A minibinder against an ABC transporter domain-containing protein

The starting design was a 67-residue minibinder that sat with both its strands paired to strands of the target, an ABC transporter domain-containing protein, and its two helices lying against the resulting sheet.

Target sequence: MLDGKPLSSTGPDRIMVFQEGALFPWLNVQDNVEYGLKIAGIPKEKRNEISNRYLDMMQLTQFATSFTYQLSTGMKQRVAIARALVMDPDVLLMDEPFAALDAQTRDLLLVEMQLIWQKTKKTIVFVTHNVAEAVMLGTRVLVFSHRPATIKKEVKIDYRRPRVVEDENLLQYQKKILAELRPEVKK

Starting design: MSLFDGPFFLVFMDDKALKIKKEINKLLQSKKDNEEEYEDIADLFKEVAKKYGVKATILPIRNKKKR

The predicted pose of the binder on its target:
């Protein structure tokens, strides 16, 4: 035990970086979402207030007492996002958050992520290999070489939200990104 | 497919992340100057968060190794 504190990092230049793991199967949805708040010592009444707000935003209120095995993959993803957001991060980084989803579930979550972003205005950054996902969500897209040492290009997407998969105007941005990638993805 | 297994994108949902973008460039250049690389985008982001004293959450979705 360091100075009577838990085994967490502490000090004058302390960095608050949380890396979320899998949902806890022994906790229901609400308890999963509240987990970090409970560890931070937030009283139950206040953490219920916070968690209920995010459950409502994620359309999960009716599943608050459900356990993770009762949830679809898309629902589990929304719980994980809610759990991250209740901690009020300055930056949320998601590593390929859509890779495990079927196309219909992914397309719905892409729309939902835009609505969540519009409501929270948090800095949200995600990694993807899919140009359609980048155009659906991005205001600014950095194109990396496969060796992540170099940013090859930057594309700004100045297009209204919410964006939907059927919007043919988004194809121009996909073409713009692909044209920027021509030396990397030669046909 | 070439060495680049399809496009790899870091996607910012707002334009307020310009400081993060600039710091990413500096950190990548510093690594290159030392003939080093980041193994994982999460490690890069941890350094960005440390430098600017910001609270960051990293949400890995699946174990894709190195992601």
């Amino acid at each position: 035990m360091l100075d009577g504190k838990p085994l967490s990092s502490t000090g004058p230049d302390r960095i608050m970086v949380f890396q979320e793991g899998a949902l806890f199967p022994w906790l229901n949805v609400q308890d999963n979402v509240e987990y970090g708040l409970k560890i931070a010592g937030i009283p139950k009444e206040k953490r219920n207030e916070i968690s209920n707000r995010y459950l409502d935003m994620m359309q999960l209120t009716q599943f608050a007492t459900s356990f993770t095995y009762q949830l679809s993959t898309g629902m589990k993803q929304r719980v994980a996002i809610a759990r991250a957001l209740v901690m009020d991060p300055d930056v949320l980084l998601m590593d390929e958050p859509f890779a495990a989803l079927d196309a219909q579930t992914r397309d719905l979550l892409l729309v939902e992520m835009q609505l969540i972003w519009q409501k929270t205005k948090k800095t949200i950054v995600f990694v993807t290999h899919n140009v359609a996902e980048a155009v659906m969500l991005g205001t600014r897209v950095l194109v990396f070489s496969h060796r992540p040492a170099t940013i090859k290009k930057e594309v700004k997407i100045d297009y209204r939200r919410p964006r939907v998969v059927e919007d043919e105007n988004l194809l121009q941005y996909q073409k713009k990104i692909l044209a920027e990638l021509r030396p990397e993805v030669k046909k | 497919m070439s060495l680049f297994d399809g496009p790899f994108f870091l996607v910012f949902m707002d334009d307020k992340a310009l400081k993060i973008k600039k710091e990413i460039n500096k950190l990548l250049q510093s690594k290159k100057d030392n003939e080093e690389e980041y193994e994982d985008i999460a490690d890069l982001f941890k350094e960005v968060a440390k430098k600017y004293g910001v609270k960051a959450t990293i949400l890995p979705i699946r174990n894709k190794k190195k992601r």

The binder's first strand, F8 to F12, hydrogen-bonded to the target backbone around F126 on one side and L142 on the other. Its second, A56 to I61, ran between the target strands bearing F18 and L93. All structures and outcomes here were computed, and none was measured. Each mutant was made from the best design so far, called the parent.

1. The first change was N to K at position 63, in a binder loop with no lasting hold on the target. Predicted binding was essentially unchanged, and the parent stayed. The lysine found no steady partner either, which probably explains the indifference.

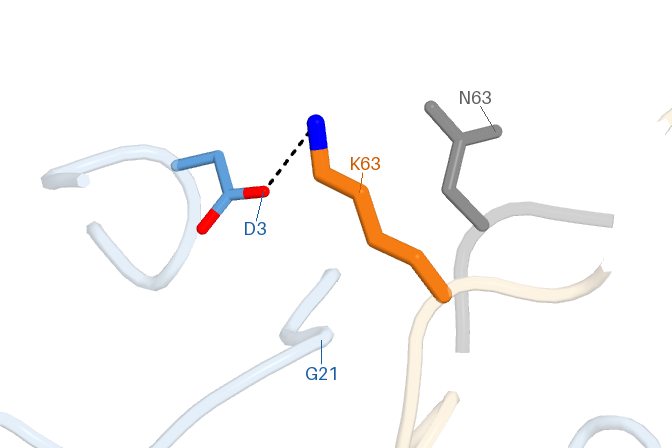
N to K at position 63 with target D3 and G21, showing the old side chain in gray, the new in orange and the target residues in blue. Throughout, dashed lines are the polar contacts of just the one model drawn; only those that persist from model to model count as bonds in the text.

2. L to V at position 59 shortened a second-strand side chain that touched target E20, A80, I81 and M94. The mutant ranked level with the parent and was set aside. Valine kept only M94 among those neighbours but preserved the backbone bonds to target L93 and D95, suggesting that strand pairing mattered more than reach.

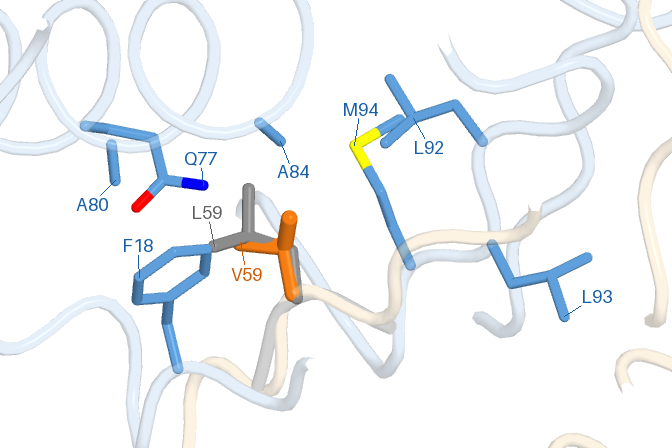
L to V at position 59, with target A80, L93 and M94.

3. F to I at position 12 replaced a first-strand ring resting against target V125, R140 and L142. The change was computed to be neutral and was not kept. Isoleucine lost the packing against R140 but held the other two and the backbone bonds, apparently enough in this parent.

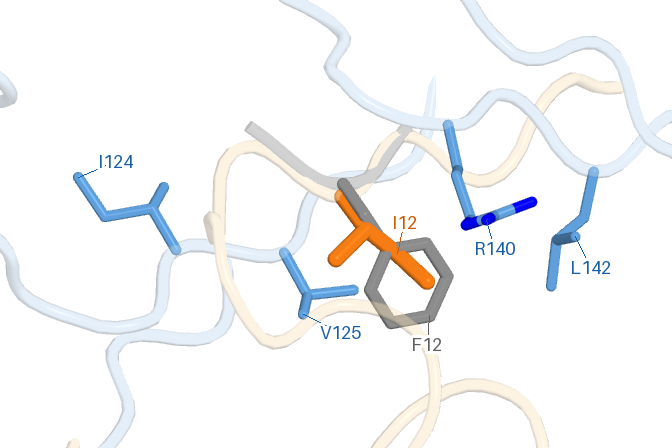
F to I at position 12, with target V125, R140 and L142.

4. This mutant combined L to D at position 10 with D to N at position 15. The leucine had lain against target V125, L142 and F144, while the aspartate formed salt bridges with target R140 and K156. Predicted binding was far weaker, and both changes were dropped. The binder could not be placed reliably. A charge in a hydrophobic patch and the loss of salt bridges are both plausible causes, but cannot be separated here.

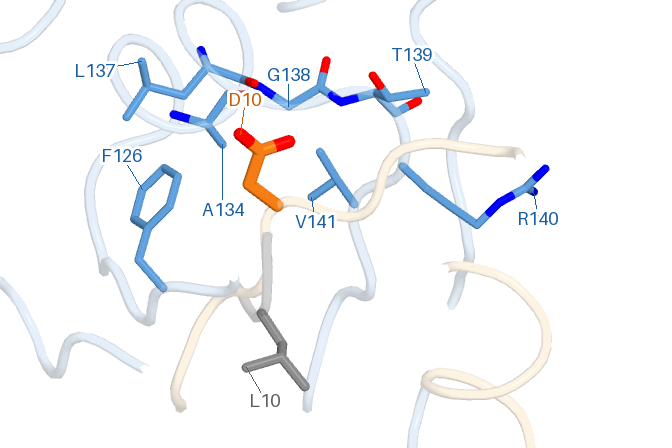
L to D at position 10, laid onto the parent's pose, with target F126, A134 and V141.

5. S to K at position 2 came with V to F at position 11. The loop serine had no steady partner, and the first-strand valine touched target F126 and A134. The pair ranked worse and was discarded. Lysine stayed free, while the ring reached additional target residues, including T128, E133 and L137. Binder L10 lost target L142, so the ring may have crowded the strand, though neither change was tested alone.

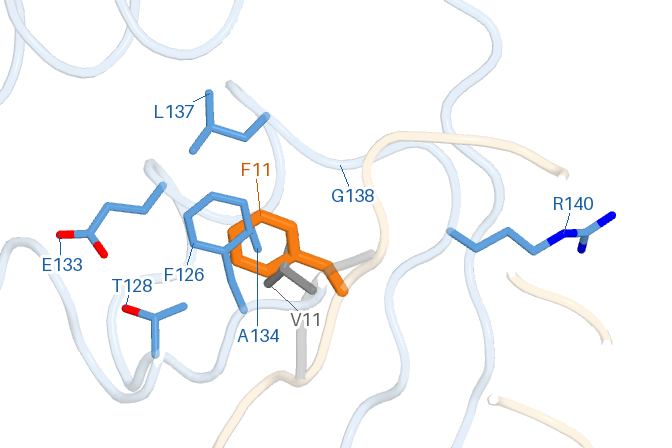
V to F at position 11, with target F126, E133, A134 and L137.

6. Next came D to Y at position 14 and I to Y at position 41. The loop aspartate had touched target W117 and hydrogen-bonded to T123, and the second-helix isoleucine had met target V127. Together they were computed to be strongly unfavorable, so the parent stood. No trustworthy arrangement emerged, which leaves poor accommodation of either large ring as only a guess.

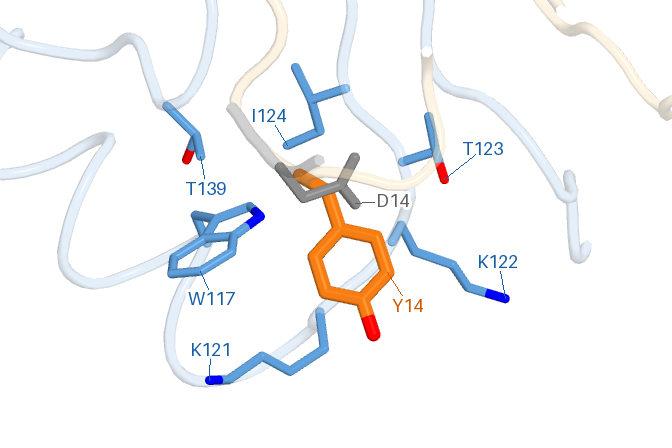
D to Y at position 14, with target W117, T123 and T139.

7. I to F at position 61 altered the end of the second strand, where isoleucine contacted target Q77 and P97. Predicted binding was stronger, and this mutant became the parent. Phenylalanine kept both contacts, added target A80 and M94, and made a backbone bond with D95. The larger ring probably filled this mostly nonpolar recess better and helped extend the strand pairing.

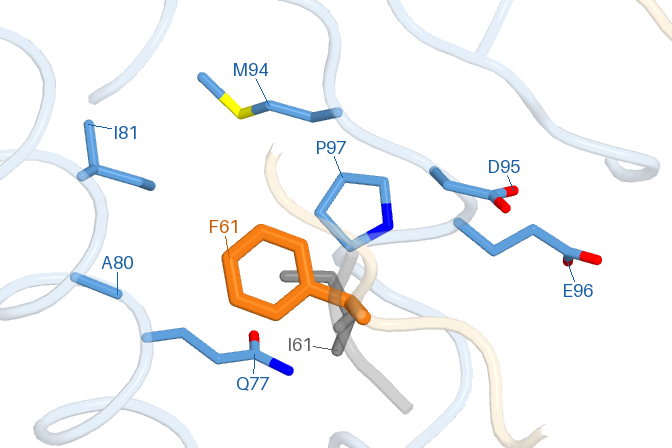
I to F at position 61, with target Q77, A80, M94 and P97.

8. V to L at position 54 lengthened a loop residue leaning on target D90. The ranking hardly moved, and valine stayed. Leucine met the same aspartate, which presumably offered little to a larger hydrocarbon.

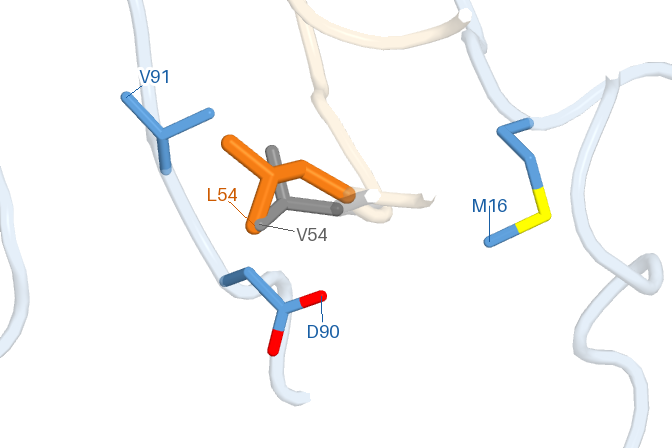
V to L at position 54, with target M16, D90 and V91.

9. L to F at position 3 was paired with V to A at position 11. In this parent the leucine touched target V127, and the valine touched target F126, A134, L137 and V141. Predicted binding held steady, and neither change was kept. Phenylalanine still met V127, while alanine retained A134 and the backbone bond to F126. Position 11 seemed to tolerate shrinking, unless the other change masked a cost.

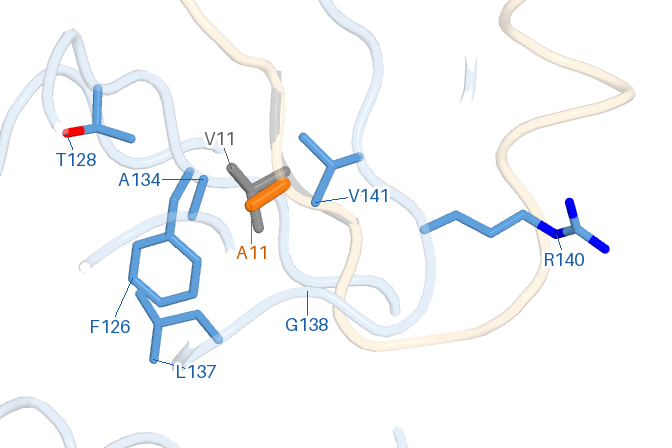
V to A at position 11, with target F126, A134, L137 and V141.

10. P to K at position 60 replaced a second-strand proline resting on target Q19. It ranked about the same, leaving the parent in place. Lysine touched target V17 and Q19 and made backbone bonds with F18, E20 and G21, helped by the amide hydrogen that proline lacks. Binder A56 lost its bond to target F18, however, so gains and losses may have cancelled.

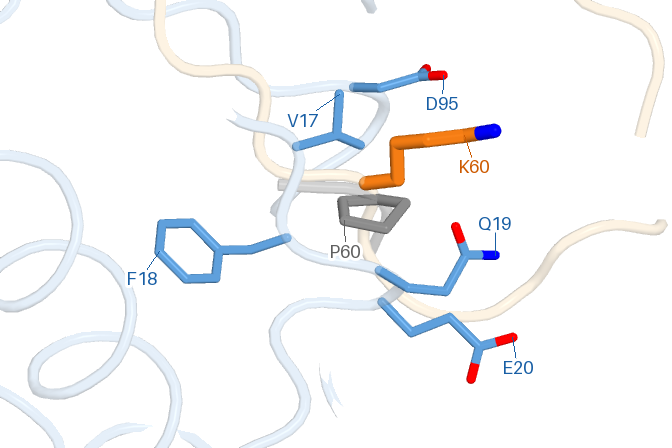
P to K at position 60, with target V17, F18, Q19 and E20.

11. F to I at position 12 recurred, now in the parent carrying F61, where the position 12 ring touched target V125 and L142. This time the change was computed to be unfavorable, and phenylalanine stayed. Isoleucine kept the same partners, so its own contacts do not explain the difference. Neighbouring binder V11 lost target L137 and V141, hinting at a strand shift that depended on the background.

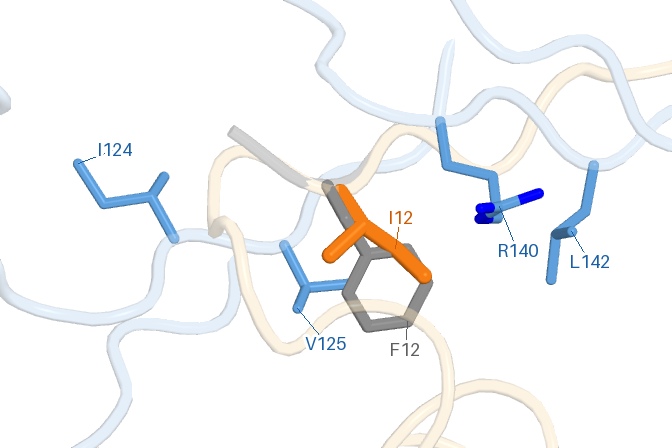
F to I at position 12, with target I124, V125 and L142.

12. V to I at position 54 again varied the loop residue beside target D90. There was no appreciable difference in predicted binding, and the change was left behind. Like leucine, isoleucine reached only D90, so the extra carbon apparently bought nothing.

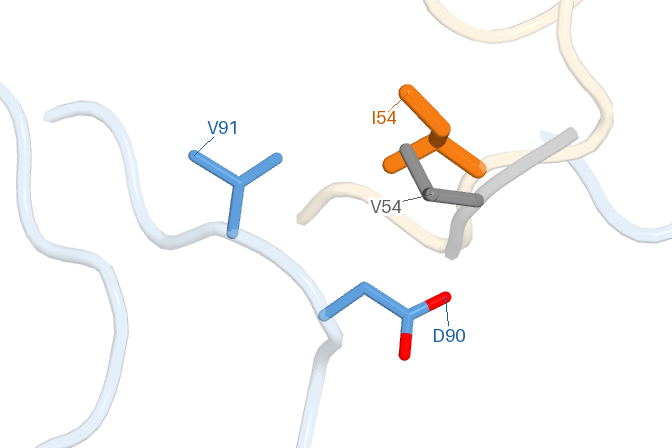
V to I at position 54, with target D90 and V91.

13. A to V at position 17 was combined with P to K at position 60. The first-helix alanine had faced target R140 and L142, and the proline target Q19. This mutant ranked better, and both changes passed into the parent. Valine kept alanine's partners, perhaps fitting them more snugly, and lysine again bonded to the backbone of target F18, E20 and G21. Since lysine alone had been neutral, the gain likely came from valine or from the combination.

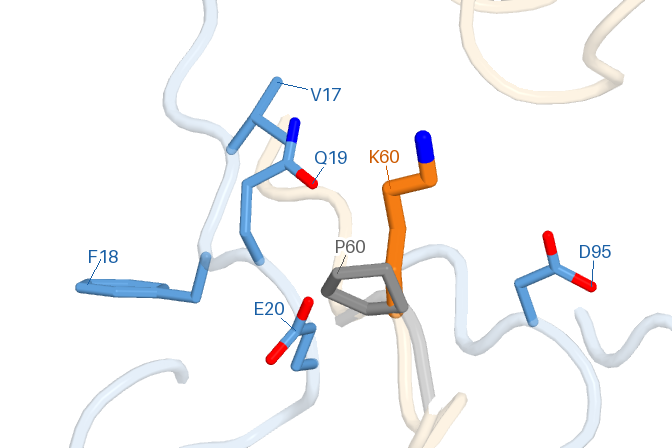
P to K at position 60, with target F18, Q19, E20 and D95.

14. G to K at position 6 added a side chain just before the first strand, where glycine only grazed target H129, S145 and H146. The change was computed to be favorable and was carried forward. Lysine settled against target H129, as did binder L3, and binder S2 gained a hydrogen bond to target R147. Replacing a flexible glycine may have steadied the whole loop.

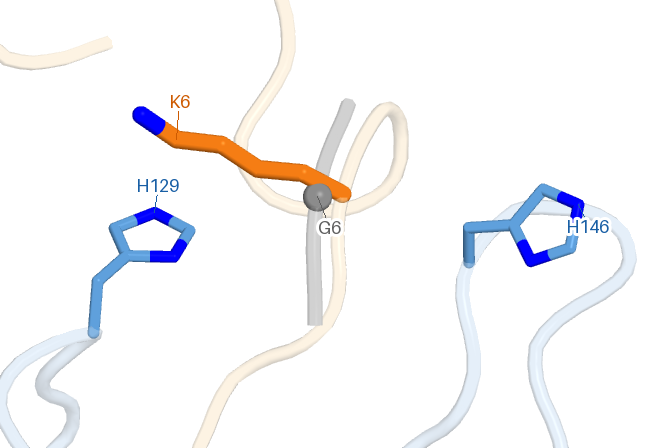
G to K at position 6, with target H129 and H146.

15. V to L at position 54 came with N to K at position 63, replacing loop residues that touched target D90 and A99, respectively. The mutant ranked alongside the parent and was not adopted. Leucine added target V91, and lysine formed a salt bridge with target E96. Losses elsewhere, including binder F45 against target V125, may have offset these gains.

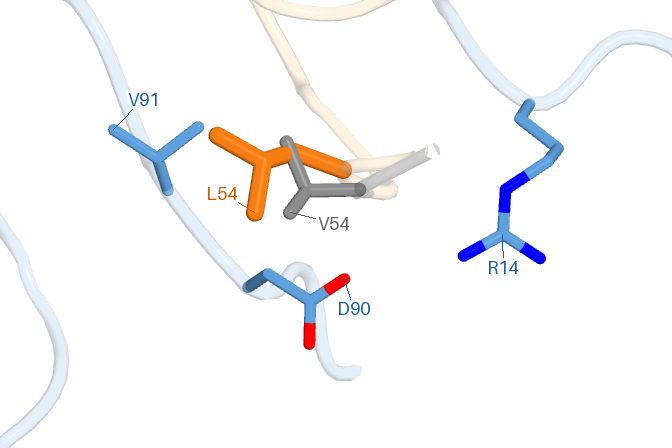
V to L at position 54, with target R14, D90 and V91.

16. K to E at position 55 was joined by L to Y at position 59. The lysine had touched target R14 and P89 and hydrogen-bonded to the backbone of M87 and D88. The leucine had nestled among target F18, I81, A84, L92 and M94. Predicted binding was much weaker, and the parent was retained. Glutamate lost those two hydrogen bonds and lay against target R14 and the acidic D90. Tyrosine bonded to target R83 but gave up I81, L92 and M94. Either change could have been responsible.

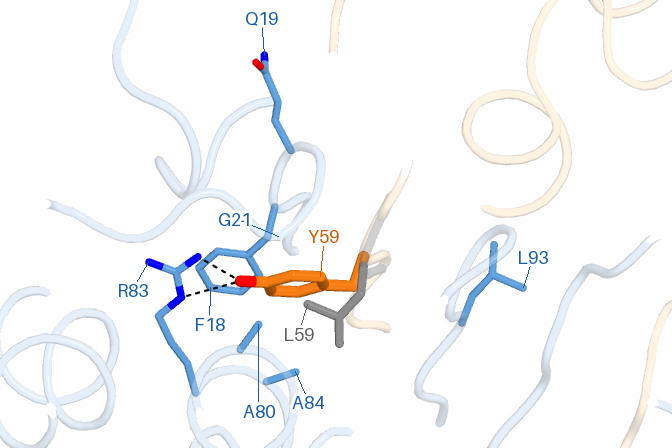
L to Y at position 59, with target F18, A80, R83 and A84.

The best design overall was mutant 14, which carried K6, V17, K60 and F61. It ranked far better than the start, and its interface was predicted with confidence.

Final design: MSLFDKPFFLVFMDDKVLKIKKEINKLLQSKKDNEEEYEDIADLFKEVAKKYGVKATILKFRNKKKR

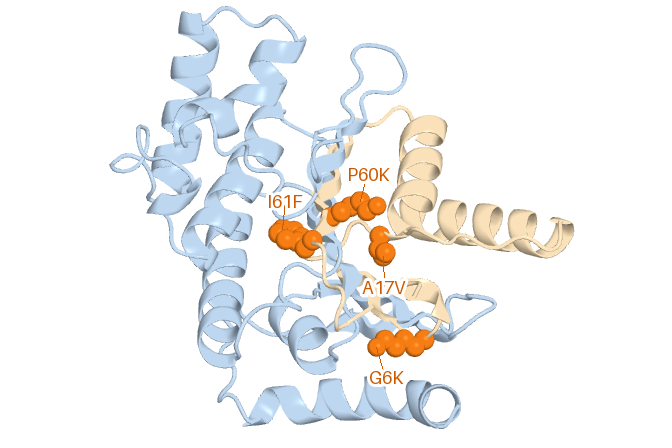
The final complex, with the target in pale blue, the binder in pale orange and the side chains that differ from the start as orange spheres.

For this target, the predictions favor two binder strands that pair with the target backbone along both edges and present mostly hydrophobic side chains. In the first, binder F8, F9, L10 and F12 carry the packing, with a small residue at 11 and phenylalanine the safer choice at 12. The second is best served by leucine or valine at 59 and phenylalanine at 61. The predictions also favor lysine over glycine at 6, and valine at 17 together with lysine at 60, whereas changes at 54 and 63 offered little.

Most cautions are less certain because they come from paired changes. They argue against a charge at binder position 10 and large rings at 11, 14, 41 and 59. They also favor keeping the polar anchors: binder D14 against target T123, binder D15 against target R140, and binder K55 against the backbone of target M87 and D88.